# Side-chain swaps in a minibinder against an Asgard peroxiredoxin

The target is a thioredoxin-dependent peroxiredoxin from the Asgard group.

Target sequence: MLKIGHKAPDFTTTTESGETVKLSSFKGKKIFLYFYPKDNTSGCQAEACSIRDSYNVFEKSDIPVFGVSGGTEKSHNSFKEKNNLPFPLLMDEEFKIAKLYNVYQKKSMYGKEYMGIERTTFLIDEKGIIEGIFGGSEGIEKVKTKEHADQVIKFWDLKL

Starting binder sequence: MTLAEFRAEVREKYRNLLAQIARAARKQKPTSPEDIAAFRRAAGYRIEKFRERYRRELEELLAQ

In silico complex, binder last:
């Protein structure tokens, strides 16, 4: 399990628009990296919209924001457009990135087990070290979807 | 901002950090010696980051 103080595993992927993103290229900046279960579901909308509504704070602080899930490029584009999301959604084919971050886990719904992304946020410092985690077994708090941007703003003590 | 105001603000934020670490301990419930040691290392990293930030901010305040 990834813990606070561990190096954030590096990866390269594409955004919903086809741009290449390599995580380590953002060293020198804090990074808001969050994993969400599925595009266009109510919890994931609430979380993404919380971040959208405070995006100017992250932008002013020069903090890249990335959302990660296993959806298709088409699904990510739909999710971004419907909710006017101003930040990239990263492609996670076959859940490679989620597995690398240990957030692709066994889940239970109505007594049925299945594999999926556990809603988890990694706050990565300027040296590429995980300094905060929300959600999952290693999170300092659970993700409060509607208030998630506020949780991050408070954690980093960002100025509005 | 005065030095006294800055120090009061830092003390309050430090208390909040320690409270959050305590809540994380209750959420994570580390029980094995290995899990307890890992939790303490993670908490230590957060405390060190806090100290580095406010040392830097203090230096900036004093340079005005």
């Amino acid at each position: 399990m990834l813990k606070i103080g561990h190096k954030a595993p590096d990866f390269t992927t594409t955004t919903e628009s086809g741009e290449t993103v390599k995580l380590s290229s953002f060293k020198g900046k804090k990074i808001f990296l969050y994993f969400y279960p599925k595009d266009n579901t109510s919890g994931c909308q609430a979380e993404a919209c919380s971040i959208r509504d405070s995006y100017n704070v992250f932008e002013k602080s020069d903090i890249p924001v990335f959302g990660v899930s296993g959806g298709t490029e088409k699904s990510h584009n739909s999710f971004k457009e419907k909710n006017n999301l101003p930040f990239p959604l990263l492609m996670d084919e076959e859940f490679k990135i989620a597995k690398l971050y240990n957030v692709y886990q066994k889940k239970s719904m109505y007594g049925k087990e299945y594999m999926g992304i556990e809603r988890t946020t990694f706050l990565i410092d300027e040296k590429g070290i995980i300094e905060g985690i929300f959600g999952g077994s290693e999170g300092i708090e659970k993700v409060k979807t509607k208030e998630h941007a506020d949780q991050v703003i408070k954690f980093w003590d960002l100025k509005l | 901002m005065t030095l006294a105001e800055f120090r009061a603000e830092v003390r309050e934020k430090y208390r909040n950090l320690l409270a959050q670490i305590a809540r994380a301990a209750r959420k994570q419930k580390p029980t094995s010696p290995e899990d307890i040691a890992a939790f303490r290392r993670a908490a230590g990293y957060r405390i060190e980051k806090f100290r580095e930030r406010y040392r830097r901010e203090l230096e900036e305040l004093l340079a005005q």

All structures and outcomes here are computed predictions, and none has been tested in the laboratory.

## Helix 1 and the target loop around G139

The first mutant combines K27A and A37E, and the predicted effect is strongly negative. In helix 1 of the binder, K27 hydrogen-bonds to the backbone of target G136 and G139 and lies against G139 and E141. Alanine keeps none of this, and binder Q20 also loses its hydrogen bond to target E141. Position 37, in helix 2, makes no lasting contact as either residue. The starting design remains the reference, the best design so far, on which each mutant is built.

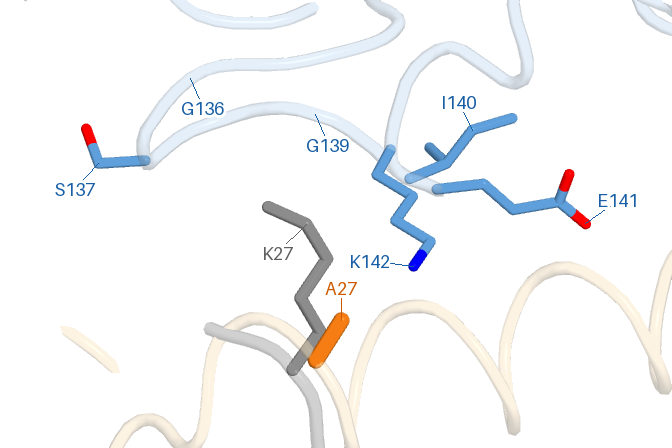
K27A beside target G136, G139 and E141, with the old side chain in gray, the new one in orange and target residues in blue. Here and below, any dashes link polar atoms that lie close in one sampled model; a bond that most other predictions lack is treated as absent in the text.

K27A alone is predicted to destabilize the complex, though less severely. The same contacts disappear, so losing the lysine is costly in itself. A37E appears to have added to the previous loss, for reasons the contacts do not reveal.

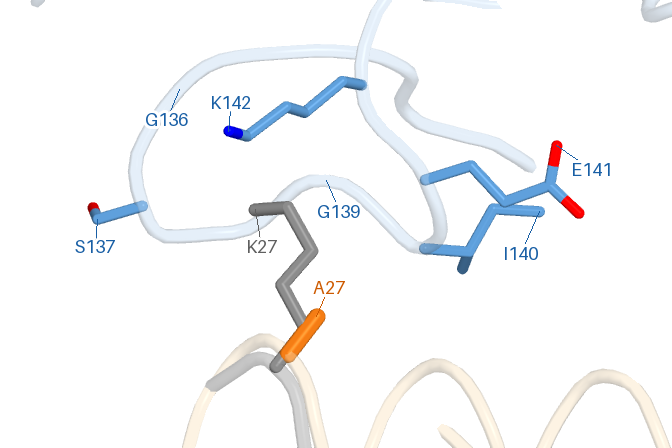
K27A with target residues G136 to K142 nearby.

Pairing K13Y with Q28H gives a large predicted loss. In the reference, binder K13 forms a salt bridge with target D157, and Q28 hydrogen-bonds to the backbone of target E138 and G139. The mutant cannot be placed reliably on the target, so its contacts are unknown and neither swap can be singled out.

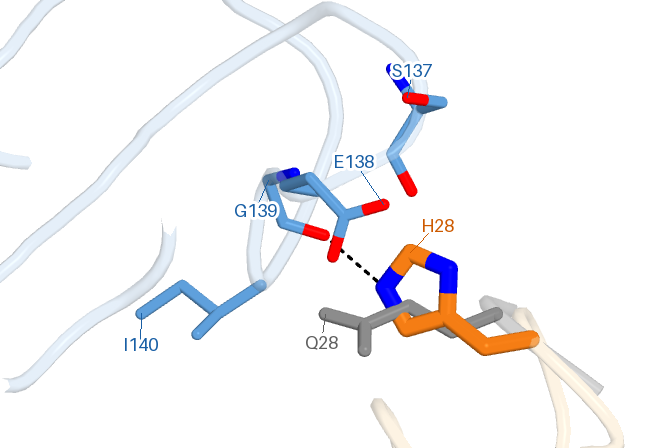
Q28H near target S137, E138, G139 and I140.

For K27Q, the predicted effect is negative. Glutamine preserves the hydrogen bonds to the backbone of target G136 and G139 and still touches E141, but it no longer rests against G139. Hydrogen bonding alone seems insufficient: lysine's reach and positive charge may matter beside this acidic loop.

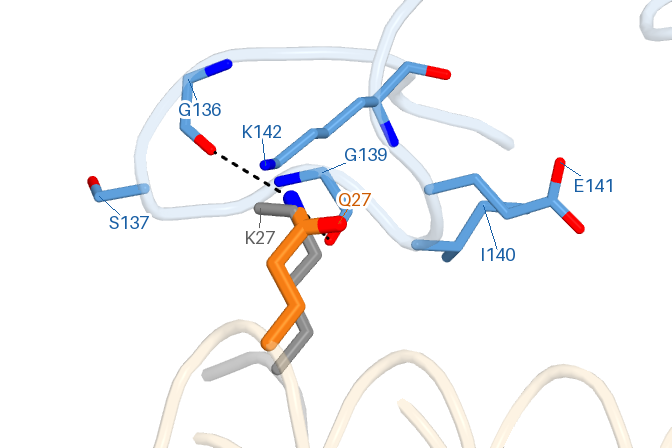
K27Q next to target G136, G139 and E141.

## The helices and the target's N-terminal loop

Together, A38Y and R46L are predicted to be very damaging. Both sit in binder helix 2, where A38 touches target K3 and R46 lies against target I4 and I140. The mutant adds a bulky ring and removes a charge, but with no dependable binding arrangement to inspect, the cause stays open.

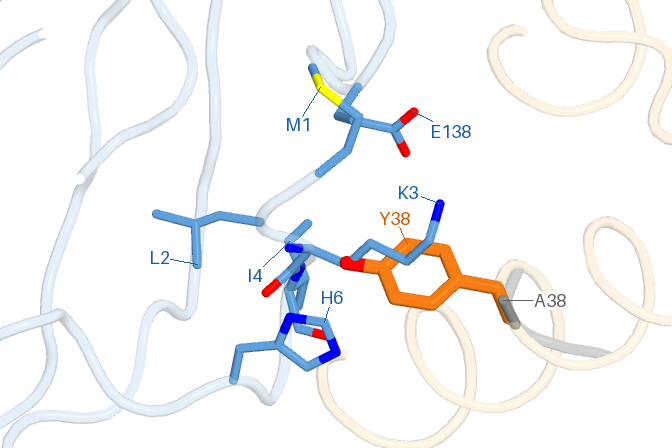
A38Y near target K3, I4 and H6, with the mutant overlaid on the earlier pose.

Q28H with K49Y yields a predicted loss. The binder settles on a different surface: H28 leaves target E138 and G139 to hydrogen-bond with N83 and the K82 backbone, while Y49 trades lysine's salt bridge to target D125 for hydrogen bonds to S17 and E19. These new contacts evidently do not make up for the original site.

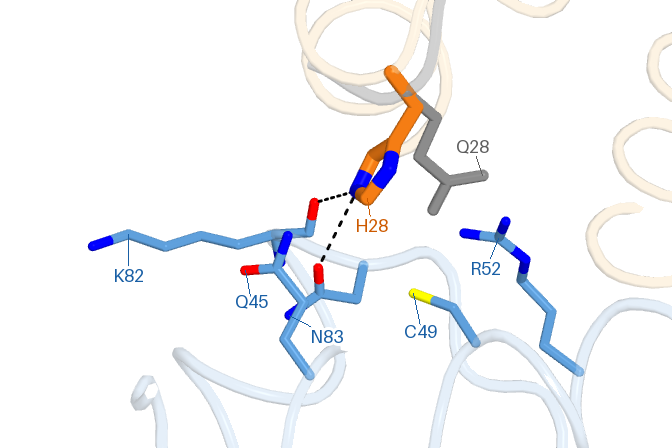
Q28H by target K82 and N83, with the old binder overlaid on the new pose.

A42K is predicted to destabilize the complex greatly. The small A42 of binder helix 2 sits against target I4, and the mutant finds no convincing pose. A long, charged side chain probably cannot be accommodated against that hydrophobic residue.

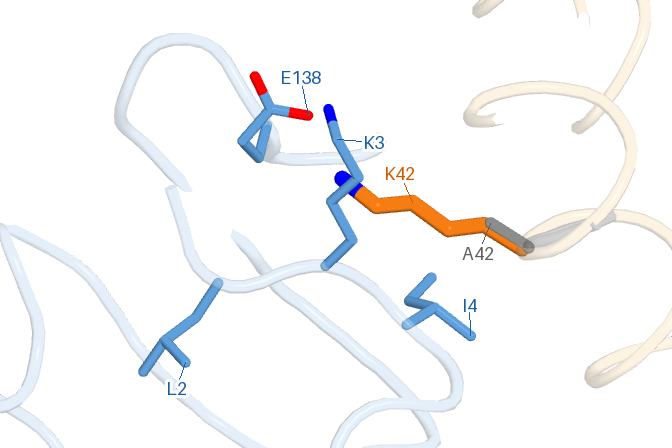
A42K near target K3 and I4, with the mutant overlaid on the earlier pose.

The swap A38L brings a large predicted gain. Where alanine touched target K3, leucine rests on G5, and the binder shifts. Binder Q20 moves from target I140 and E141 to F155, A24 draws away from I140, and Q28 gains contact with K3 and a hydrogen bond to the I4 backbone. Glycine leaves its backbone exposed, and leucine plausibly covers it well, although the rearrangement may contribute as much. This mutant becomes the reference.

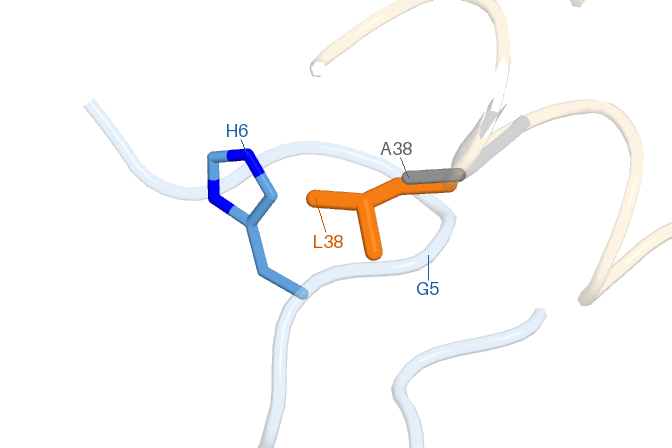
A38L beside target G5 and H6, with the old binder overlaid on the new pose.

With K27H, the predicted effect is strongly negative. Binder K27 now only grazes target G139 and I140, whereas histidine hydrogen-bonds to the G136 backbone. The pose shifts again, however: binder Q20 leaves target F155, and Q28 abandons K3 and I4 for E138 and G139. The added bond seems to come at the expense of the arrangement gained with L38.

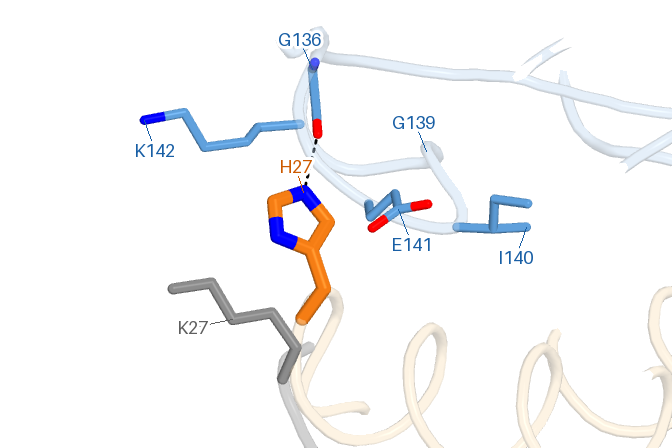
K27H near target G136, G139 and I140, with the old binder overlaid on the new pose.

A24I plus L38V is predicted to be highly damaging. In helix 1, isoleucine makes fuller contact with target I4 and I140 than alanine did, valine still touches target G5, and binder R46 gains a salt bridge to target E131. Yet binder D35 loses its hydrogen bond to target H6, and binder F39 parts from target I4. Either swap could be unseating this stretch of helix 2.

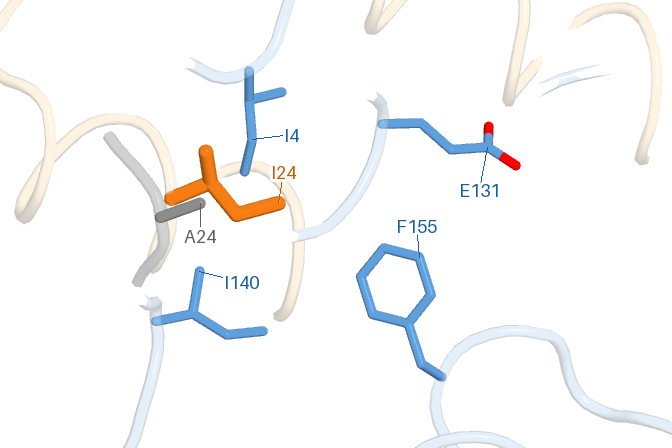
A24I among target I4, E131, I140 and F155.

## The edges at target K3 and D157

P30L and Y54R together are predicted to stabilize the complex. Neither old residue holds a steady contact in the reference. Now L30, in the loop between the binder's helices, leans on target K3, and R54 in helix 2 forms a salt bridge with target D157. Binder K27 also settles against target I140. Both swaps are chemically sensible, since lysine offers a nonpolar stem and aspartate a negative charge, but their contributions cannot be separated. The pair is carried into the new reference.

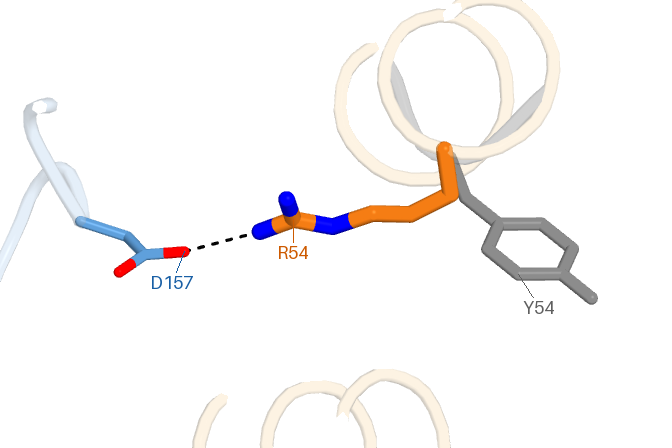
Y54R and target D157.

Combining Q28D with L30M produces a large predicted loss. Binder Q28 nestles against target K3 and I4, hydrogen-bonding to K3 and to the backbone of I4 and E138. Aspartate gives this up and brings a negative charge close to E138, probably causing repulsion. Meanwhile, M30 only brushes target K3, and binder Y45 loses its hold on target E126.

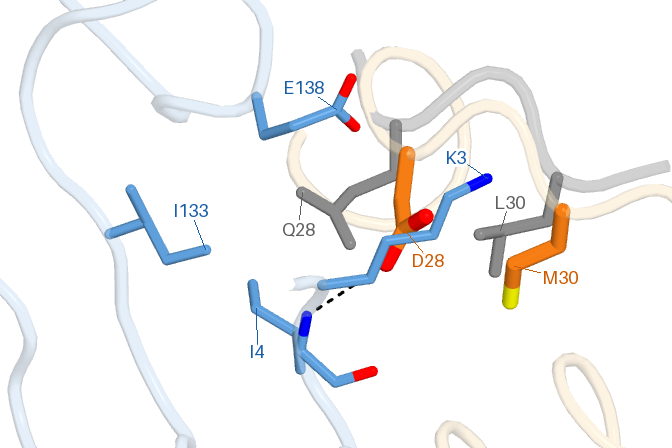
Q28D and L30M near target K3, I4, I133 and E138.

## Helix 2 along target G5 and F155

D35E with L38M is predicted to be tolerated, with essentially no change. Methionine covers target G5 and extends to H6. Glutamate exchanges aspartate's hydrogen bond to H6 for contact with target K3, which binder L30 no longer touches. The changes may roughly cancel, and the reference stays as it is.

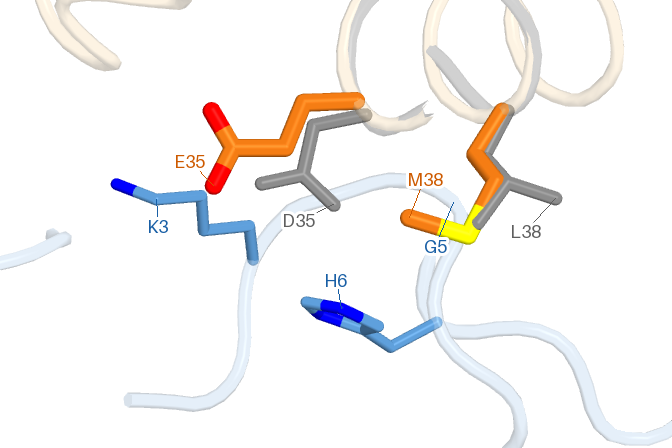
L38M and D35E beside target K3, G5 and H6.

The predicted effect of L38S with R46I is negative. Serine still meets target G5, but offers less nonpolar surface. Isoleucine keeps arginine's contact with target E131 while losing both the contact with F155 and the hydrogen bond to its backbone. Binder Q20 picks up a bond to that backbone, apparently without making good the loss.

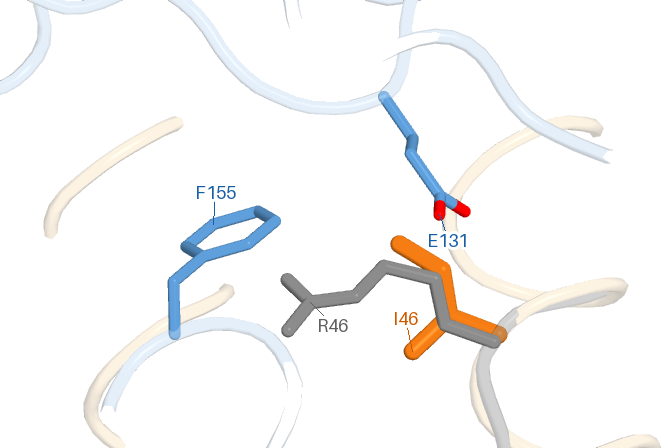
R46I next to target E131 and F155.

F39A and R54H together are predicted to destabilize the complex severely. Binder F39 rests on target I4, which alanine scarcely reaches, and histidine drops the salt bridge from position 54 to target D157. A new salt bridge between binder E57 and target K159 does not compensate. Lost hydrophobic contact and lost charge pairing may both contribute.

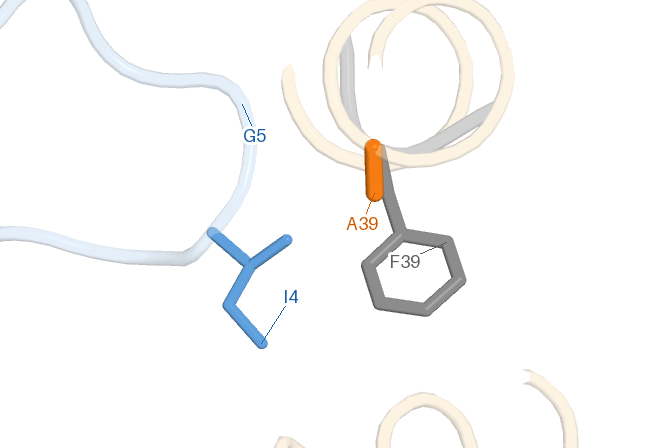
F39A near target I4 and G5.

L38F results in a large predicted loss. Phenylalanine contacts target H6 as well as G5, while binder K27 slips off target I140. Methionine also reached H6 in a tolerated mutant, so the likelier problem is the rigid, bulky ring.

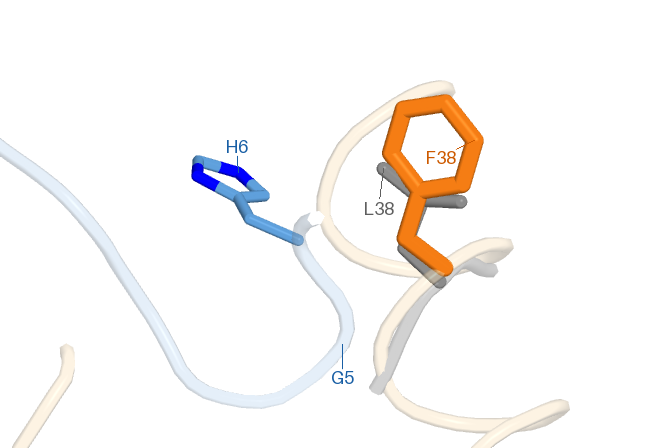
L38F beside target G5 and H6.

## The whole interface

The best design carries P30L, A38L and Y54R. It has a confidently modelled interface and shows a large predicted gain over the start.

Final binder sequence: MTLAEFRAEVREKYRNLLAQIARAARKQKLTSPEDIALFRRAAGYRIEKFRERRRRELEELLAQ

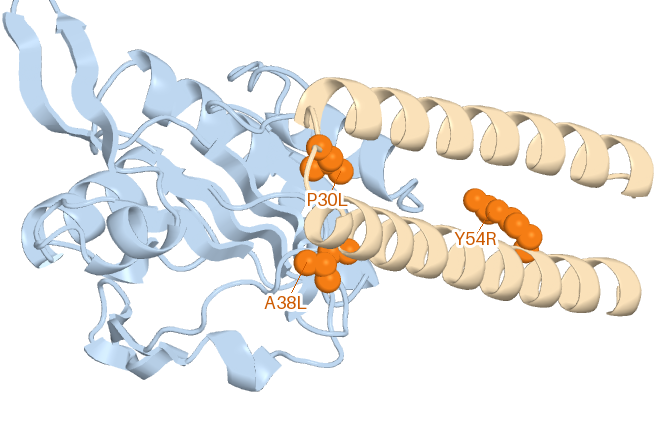
The final complex, with the target in pale blue, the binder in pale orange and the side chains that differ from the start as orange spheres.

Over the target's K3 to H6 loop, the predictions favor closely fitted nonpolar side chains. The clearest case is leucine at binder position 38 on target G5. Methionine is tolerated there alongside D35E, but every mutant with an aromatic or smaller replacement fares worse. Binder F39 covers target I4 and L30 meets target K3, though both were varied only in pairs. Position 42 is best left as alanine rather than lysine.

Around target E138 to I140, the predictions favor lysine at binder position 27 over alanine, glutamine or histidine. They also favor keeping glutamine at 28, a neutral side chain able to hydrogen-bond with the target backbone.

Near the target's C terminus, the favored pattern is positive charge: binder K13, R53 and R54 pair with target D157, and binder R46 lies along target E131 and F155. Binder Q20 on target F155, Y45 on target D125 to K127, and D35 on target H6 complete the interface, although their individual worth is untested.

The changes to avoid, on these predictions, are a ring at binder position 38, negative charge facing target E138, and swaps that add a local contact while pulling the binder away from target K3 and I4.